Side-chain swaps in a minibinder against a Pedobacter response regulator

The target was a response regulator receiver protein from Pedobacter. Its site took in a helix near the N-terminus, a loop carrying a tyrosine and a run of glycines, and the C-terminal helix.

Target sequence: MQVIEILIVGTNKPILATIERLINKEGQWVATLSYSVKEATSICLEKDFGLLLIGAGLGEDEEVALKQQIAILRPKLPVVKHYGGGSGLLFAEIYQALATS

Starting minibinder, 74 residues: PSEEERERVLRRVREYARRQGVPRERVEEVFSRLTEEDLDFMVEMMAQAGEEEFLRHYVKMIPVYFKYKPLLHQ

This is the structural model for those sequences.
């Protein structure tokens, strides 16, 4: 069984911690947190991820920059934004992103 | 977030879902799984993303929740 690593990017640390906790409970996934576009792109240079998940706190310009940089570095890595709504919606977002990548 | 803010976000999701043709029973099932932490998170995300964008994405994900429900363990 392969565990899929999910990179979470944002500046709202309490929200990111909640997302991390929910993902890590699922055994099949493991979360890595990052708190800036620069940190996230640095991590993506070193390691493969199955999904990049945008959490709270990035500005619109930061989200655009992140998507552009990831498209160059890891063109097959899906990038989605989580808007909240509980663990069920979070997991559905992850399943859908992984199925369409 | 205040109790009024929590009640408002739920009301707005219900209203938007109804307009999009999402059955109320499905909306209420998704809501039944929410904790107070989840509601506070929703209020924050609505504030950050703007109400229209938040509602559109949340309601779009309700059918997706039911598509993947057999795989959900919680």
């Amino acid at each position: 069984m392969q565990v899929i690593e999910i990179l979470i990017v944002g500046t709202n640390k309490p929200i990111l911690a909640t997302i991390e906790r929910l993902i890590n409970k699922e055994g099949q996934w493991v979360a890595t947190l990052s708190y800036s576009v620069k940190e996230a792109t640095s991590i993506c240079l070193e390691k493969d991820f199955g999904l990049l998940l945008i959490g709270a706190g990035l500005g619109e310009d930061e989200e655009v920059a992140l998507k552009q940089q990831i498209a160059i570095l890891r063109p097959k890595l899906p990038v989605v934004k989580h808007y909240g709504g509980g663990s069920g919606l979070l997991f559905a977002e992850i399943y859908q992103a992984l199925a369409t990548s | 977030p205040s109790e009024e803010e929590r009640e408002r976000v739920l009301r707005r999701v219900r209203e938007y879902a109804r307009r999009q043709g999402v059955p109320r029973e499905r909306v209420e099932e998704v809501f039944s799984r929410l904790t107070e932490e989840d509601l506070d998170f929703m209020v924050e995300m609505m504030a950050q993303a703007g109400e229209e964008e938040f509602l559109r994405h949340y309601v779009k994900m309700i059918p997706v929740y039911f598509k993947y429900k057999p795989l959900l363990h919680q």

All structures and binding effects here were computed rather than measured, and they may be mistaken. Each variant was made from the working design, the best one so far, and compared with it.

With Y58F in the binder, predicted binding went up sharply. Binder Tyr58 had rested against target Gly85 and Leu89. Phe58 kept both and added Gly84, while binder Met42 shifted from Gly85 to Gly84. Removing the hydroxyl probably let the ring settle against the glycine loop without burying a polar group. This variant became the working design.

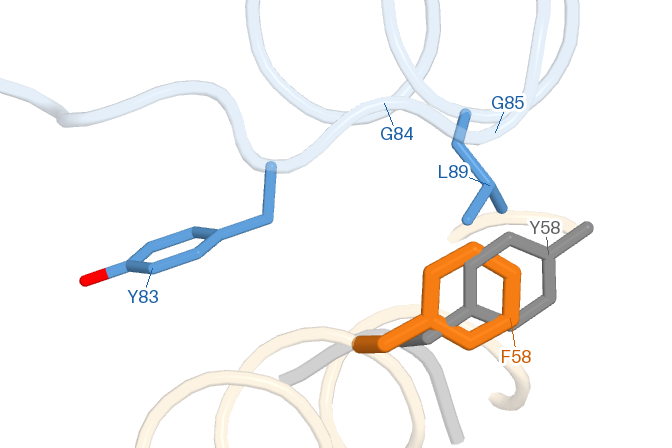
Y58F beside target Gly84, Gly85 and Leu89, with the old side chain gray, the new one orange and target residues blue. These views use one predicted model apiece and draw its polar contacts as dashes; the text follows the consensus of the predictions, so the two can differ.

For F41Q, the binding outlook was likely neutral, as modelled. Binder Phe41 had touched target Ile15, Ile19, His82 and Gly84. Gln41 kept only Ile15 of these but hydrogen-bonded to Thr18, and binder Glu44 gained a hydrogen bond to target Asn12. The polar gains may have offset the lost packing. The swap was not kept.

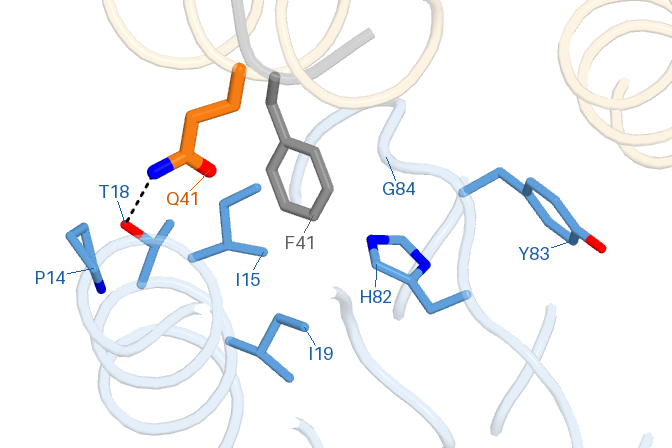
F41Q with target Ile15, Thr18, Ile19, His82 and Gly84.

Following Q48E, the complex showed essentially unchanged predicted binding. Like the glutamine, binder Glu48 lay against target Ala56 and hydrogen-bonded to the Gly57 backbone, and its charge found no steady partner. The working design stayed as it was.

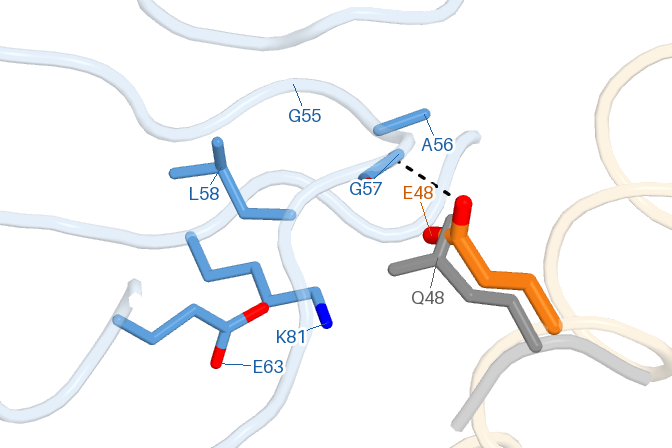
Q48E near target Ala56, Gly57 and Lys81.

In the model, D38L, Q48R and Y65Q together appeared to leave the binder far worse at binding. Beforehand, binder Asp38 had met target Gly86, Gln48 had met Ala56 and Gly57, and Tyr65 had covered Gly88 and Leu89. The variant could not be placed reliably on the target, so its contacts were unknown and no single swap could be blamed. It was dropped.

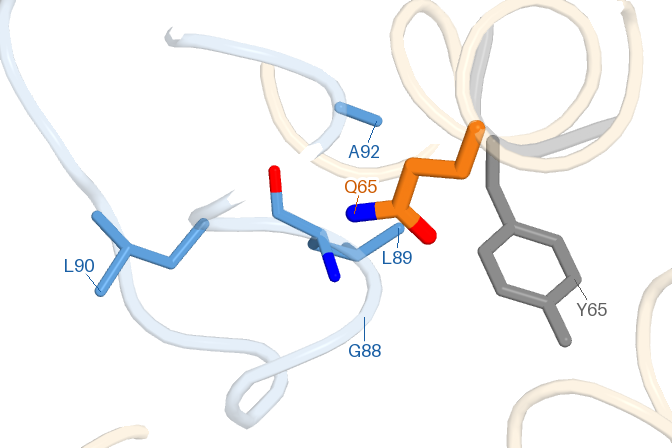
Y65Q, with the variant laid onto the earlier design's pose, near target Gly88, Leu89 and Ala92.

When D38H, V64I and L72F were made, predicted binding fell steeply. Each new side chain kept the old target partners: Gly86 for His38, Ala92 and Gln96 for Ile64, and Gly88, Phe91 and Tyr95 for Phe72. The contacts did not explain the loss, and none of the swaps was retained.

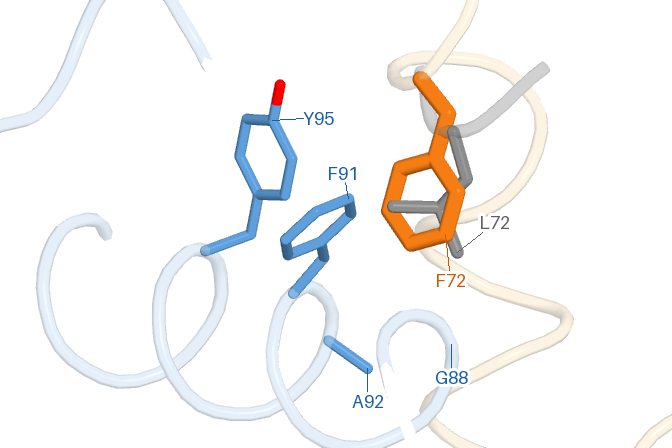
L72F against target Gly88, Phe91, Ala92 and Tyr95.

The computed binding outlook for A49G was negative. The methyl group of binder Ala49 had leaned on target Tyr83, whereas Gly49 had no lasting contact. Binder Glu44 gained a hydrogen bond to target Asn12, but the lost packing and glycine's weak helix preference probably outweighed it. Alanine stayed.

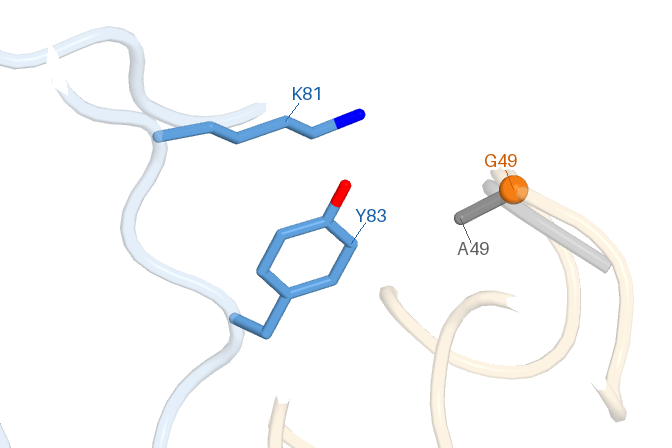
A49G beside target Lys81 and Tyr83.

After F41E, M45E and M61L, the modelled complex showed severely impaired binding. Binder Glu41 lost target Ile19 and His82, Glu45 traded Ala56 for a salt bridge to Lys81, and Leu61 still met Leu89 and Glu93. Binder Phe58, Tyr68 and Leu72 also lost some packing. Putting carboxylates where hydrophobic side chains had packed may have been costly, though the swaps were not separated. The variant was set aside.

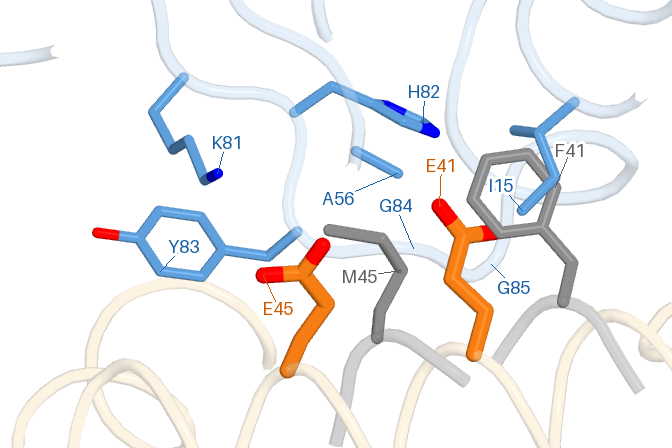
F41E and M45E among target Ile15, Ala56, Lys81, His82 and Tyr83.

D38L alone appeared, in the model, to make the binder much worse at binding. Binder Leu38 touched target Gly86 just as the aspartate had, so the contacts gave no explanation. A short polar group may suit the backbone of this loop better than a hydrocarbon. Asp38 remained.

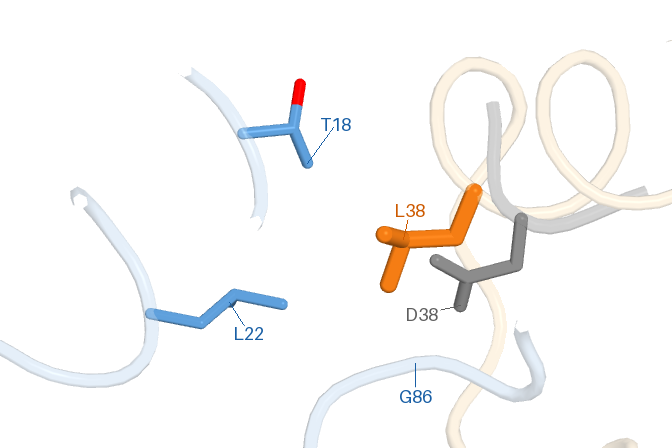
D38L near target Thr18, Leu22 and Gly86.

With Y65I, predicted binding went down sharply. Binder Ile65 still reached target Gly88 and Leu89, but binder Val30, Phe58 and Tyr68 lost target Leu89, Gly84 and Ala92, respectively. Binder Met42 picked up target Gly85, and binder His57 hydrogen-bonded to Glu93. The broad tyrosine ring may have organized the surrounding packing in a way that branched isoleucine could not. Tyr65 was kept.

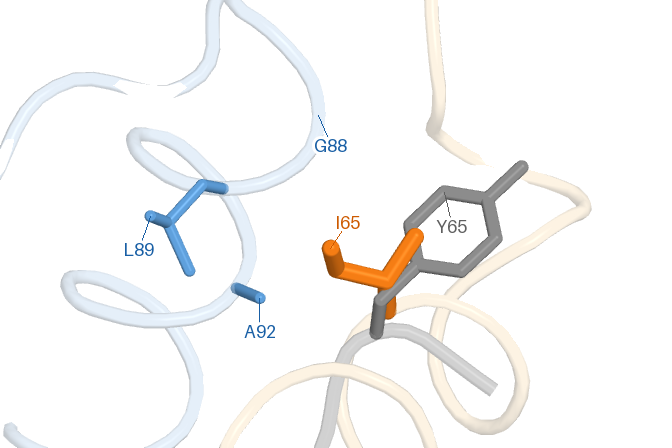
Y65I over target Gly88, Leu89 and Ala92.

For A49L, the predicted binding outlook was strongly negative. Binder Leu49 still touched target Tyr83, and binder Met45 gained Ile15. However, binder Gln48 lost its hydrogen bond to target Gly57, and binder Leu34 and Met42 lost contacts with the glycine loop. Leucine plausibly wedged the helix outward. Since glycine had also lost ground, the space seemed sized for alanine, which stayed.

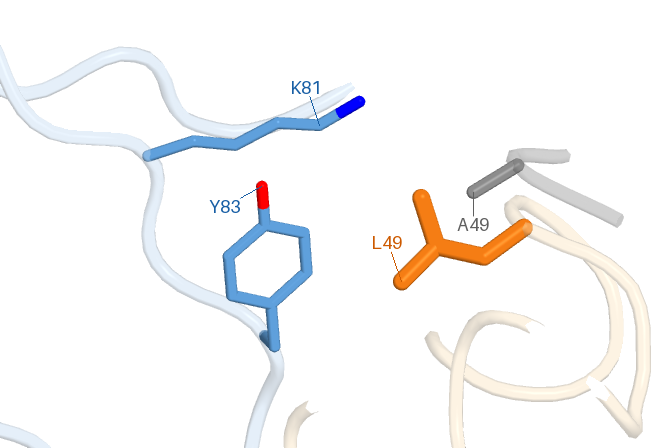
A49L beside target Lys81 and Tyr83.

Following Q48E, E53R and L72I, the complex showed improved predicted binding. Binder Glu53 had sat near the like-charged target Glu63. Arg53 formed a salt bridge there and kept the hydrogen bond to target Tyr83, although it lay near positive Lys81. Binder Glu48 now paired with that lysine. Binder Ile72 added target Ala92, which binder Tyr68 released. Better charge matching was a plausible cause, but Q48E alone had been neutral and the other swaps were not isolated. All three entered the working design.

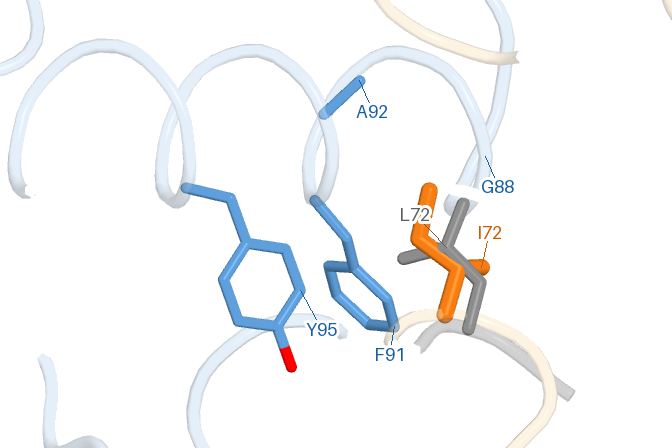
L72I against target Gly88, Phe91, Ala92 and Tyr95.

In the model, R33K, L71K and I72T appeared to leave the binder worse at binding. Binder Arg33 had only grazed target Ser87 and Gly88, while binder Leu71 and Ile72 had covered target Tyr95 and its surroundings. None of the replacements held a steady contact, though binder Tyr68 regained Ala92. Loss of the hydrophobic cover seemed the likeliest cause, and the variant was discarded.

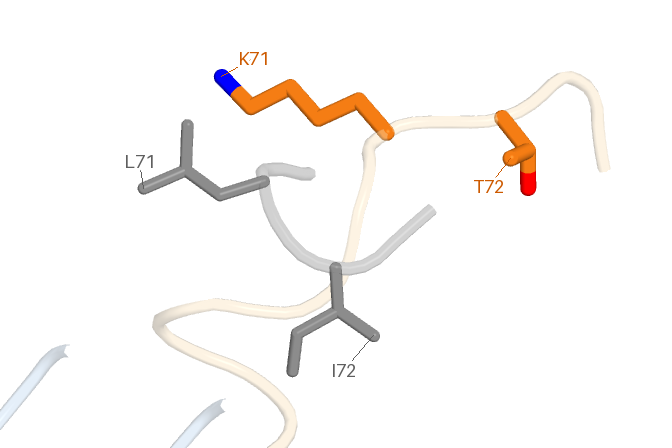
I72T and L71K, with the old binder laid onto the new pose and no target residue near enough to draw.

When E44W, E48I and H57Y were introduced, predicted binding dropped a long way. Binder Trp44 kept target Ile15 but lost the hydrogen bond to Asn12, and Ile48 let go of Ala56, Gly57 and Lys81. Binder Tyr57 gained a hydrogen bond to target Glu93, while binder Arg53 lost its polar links to Glu63 and Tyr83 and simply rested on the latter. Together, the swaps seemed to dismantle a polar network. None was carried forward.

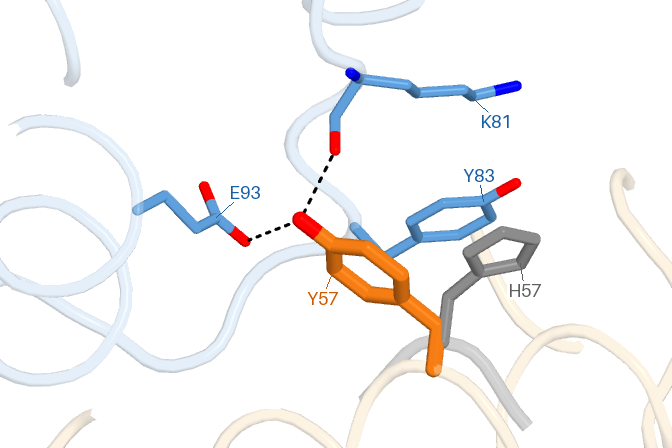
H57Y with target Lys81, Tyr83 and Glu93.

The modelled binding outlook for D38E was negative. Binder Glu38 kept both the charge and the contact with target Gly86, leaving the loss unexplained by contacts. The penalty was milder than leucine's in an earlier design, suggesting that both polarity and short reach mattered. Aspartate was retained.

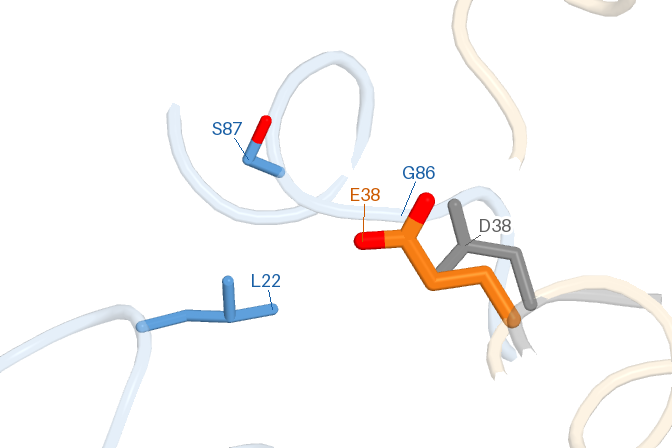
D38E near target Leu22, Gly86 and Ser87.

After V64A, Y68V and L71A, the computed complex showed greatly impaired binding. Binder Ala64 only brushed target Ala92 and Gln96, and Ala71 hardly reached Tyr95. Binder Val68 kept Tyr95 but exchanged Gln96 for Ala92, while binder Ile72 lost Gly88 and Ala92. Shrinking these side chains together probably left too little bulk against the target's C-terminal helix. The working design was unchanged.

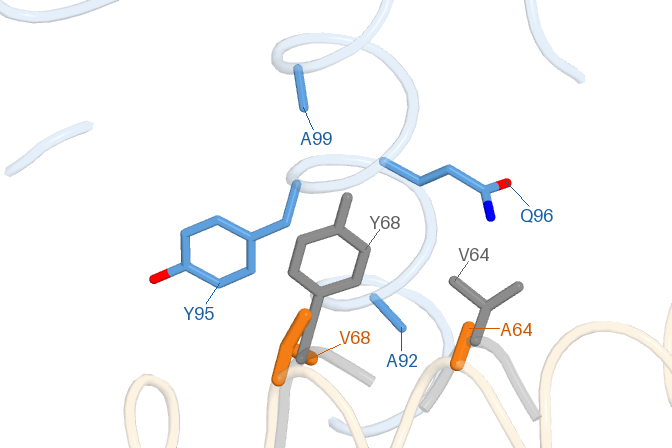
Y68V and V64A along target Ala92, Tyr95, Gln96 and Ala99.

F41Q, made on the current working design, appeared in the model to leave the binder better at binding. Binder Gln41 again gave up target Ile19, His82 and Gly84, kept Ile15 and hydrogen-bonded to Thr18. This time binder Met45 gained target Ile15 and Arg53 settled on Tyr83, although Glu48 lost its salt bridge to Lys81 and Ile72 lost Gly88. The swap had been neutral before Q48E, E53R and L72I, so its benefit seemed to depend on that background. It joined the working design.

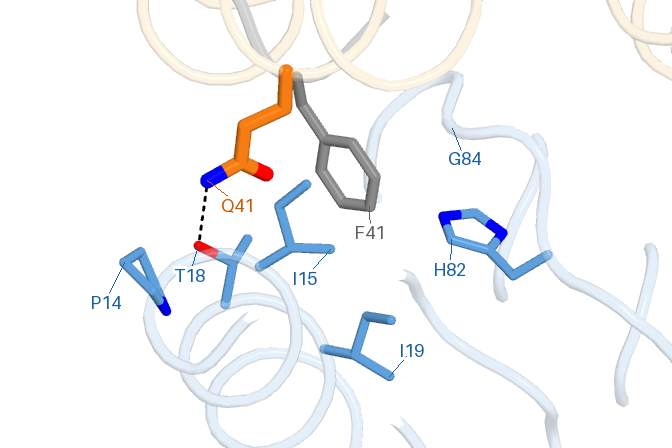
F41Q with target Ile15, Thr18, Ile19 and His82.

With L10K, Y16E and Y68F, predicted binding stayed about level. Binder positions 10 and 16, in the first helix, had no stable target contact before or after. Binder Phe68 met target Tyr95 and Gln96 as tyrosine had, suggesting that the hydroxyl was dispensable. Binder Arg33 and Glu37 lost hydrogen bonds to target Ser87 and Thr18, and Arg53 lost its packing against Tyr83, with no evident net cost. The swaps were not adopted.

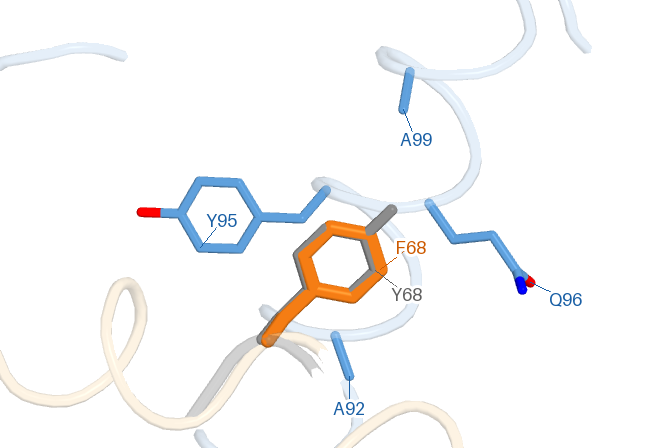
Y68F beside target Ala92, Tyr95 and Gln96.

The best design overall carried F41Q, Q48E, E53R, Y58F and L72I. It was predicted to bind far better than the starting design, with a confidently modelled interface.

Final sequence: PSEEERERVLRRVREYARRQGVPRERVEEVFSRLTEEDLDQMVEMMAEAGEERFLRHFVKMIPVYFKYKPLIHQ

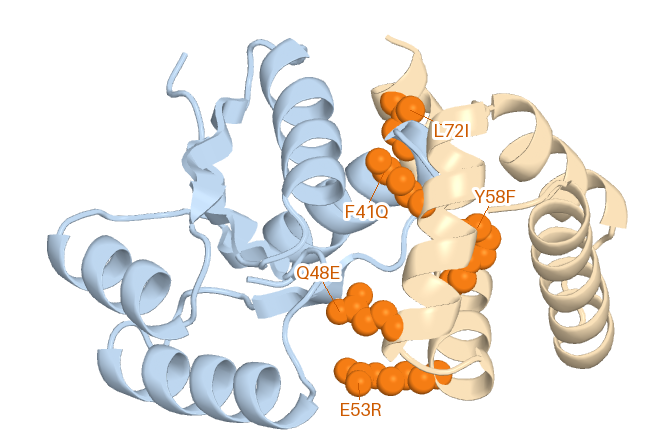
The whole final complex, with the target pale blue, the binder pale orange and side chains that differ from the start as orange spheres.

The predictions favored hydrophobic cover over the target's glycine loop and C-terminal helix. On the binder, that meant phenylalanine at 58, tyrosine at 65, an aromatic ring at 68, and nonpolar side chains at 61, 64, 71 and 72, although only 58 and 65 were tested singly. Size appeared to matter closely at binder Ala49, against target Tyr83, and at binder Asp38, against target Gly86.

Around that core, the predictions favored matched polar groups: binder Arg53 facing target Glu63, Glu48 at the Gly57 backbone, Glu44 at Asn12 and, in that setting, Gln41 at Thr18. They disfavored growing or shrinking binder Ala49, replacing Asp38 and removing the ring at 65. Among the combined swaps, they disfavored acids at binder positions 41 and 45, hydrophobic residues at 44 and 48, and small or polar replacements along the end of the binder's last helix.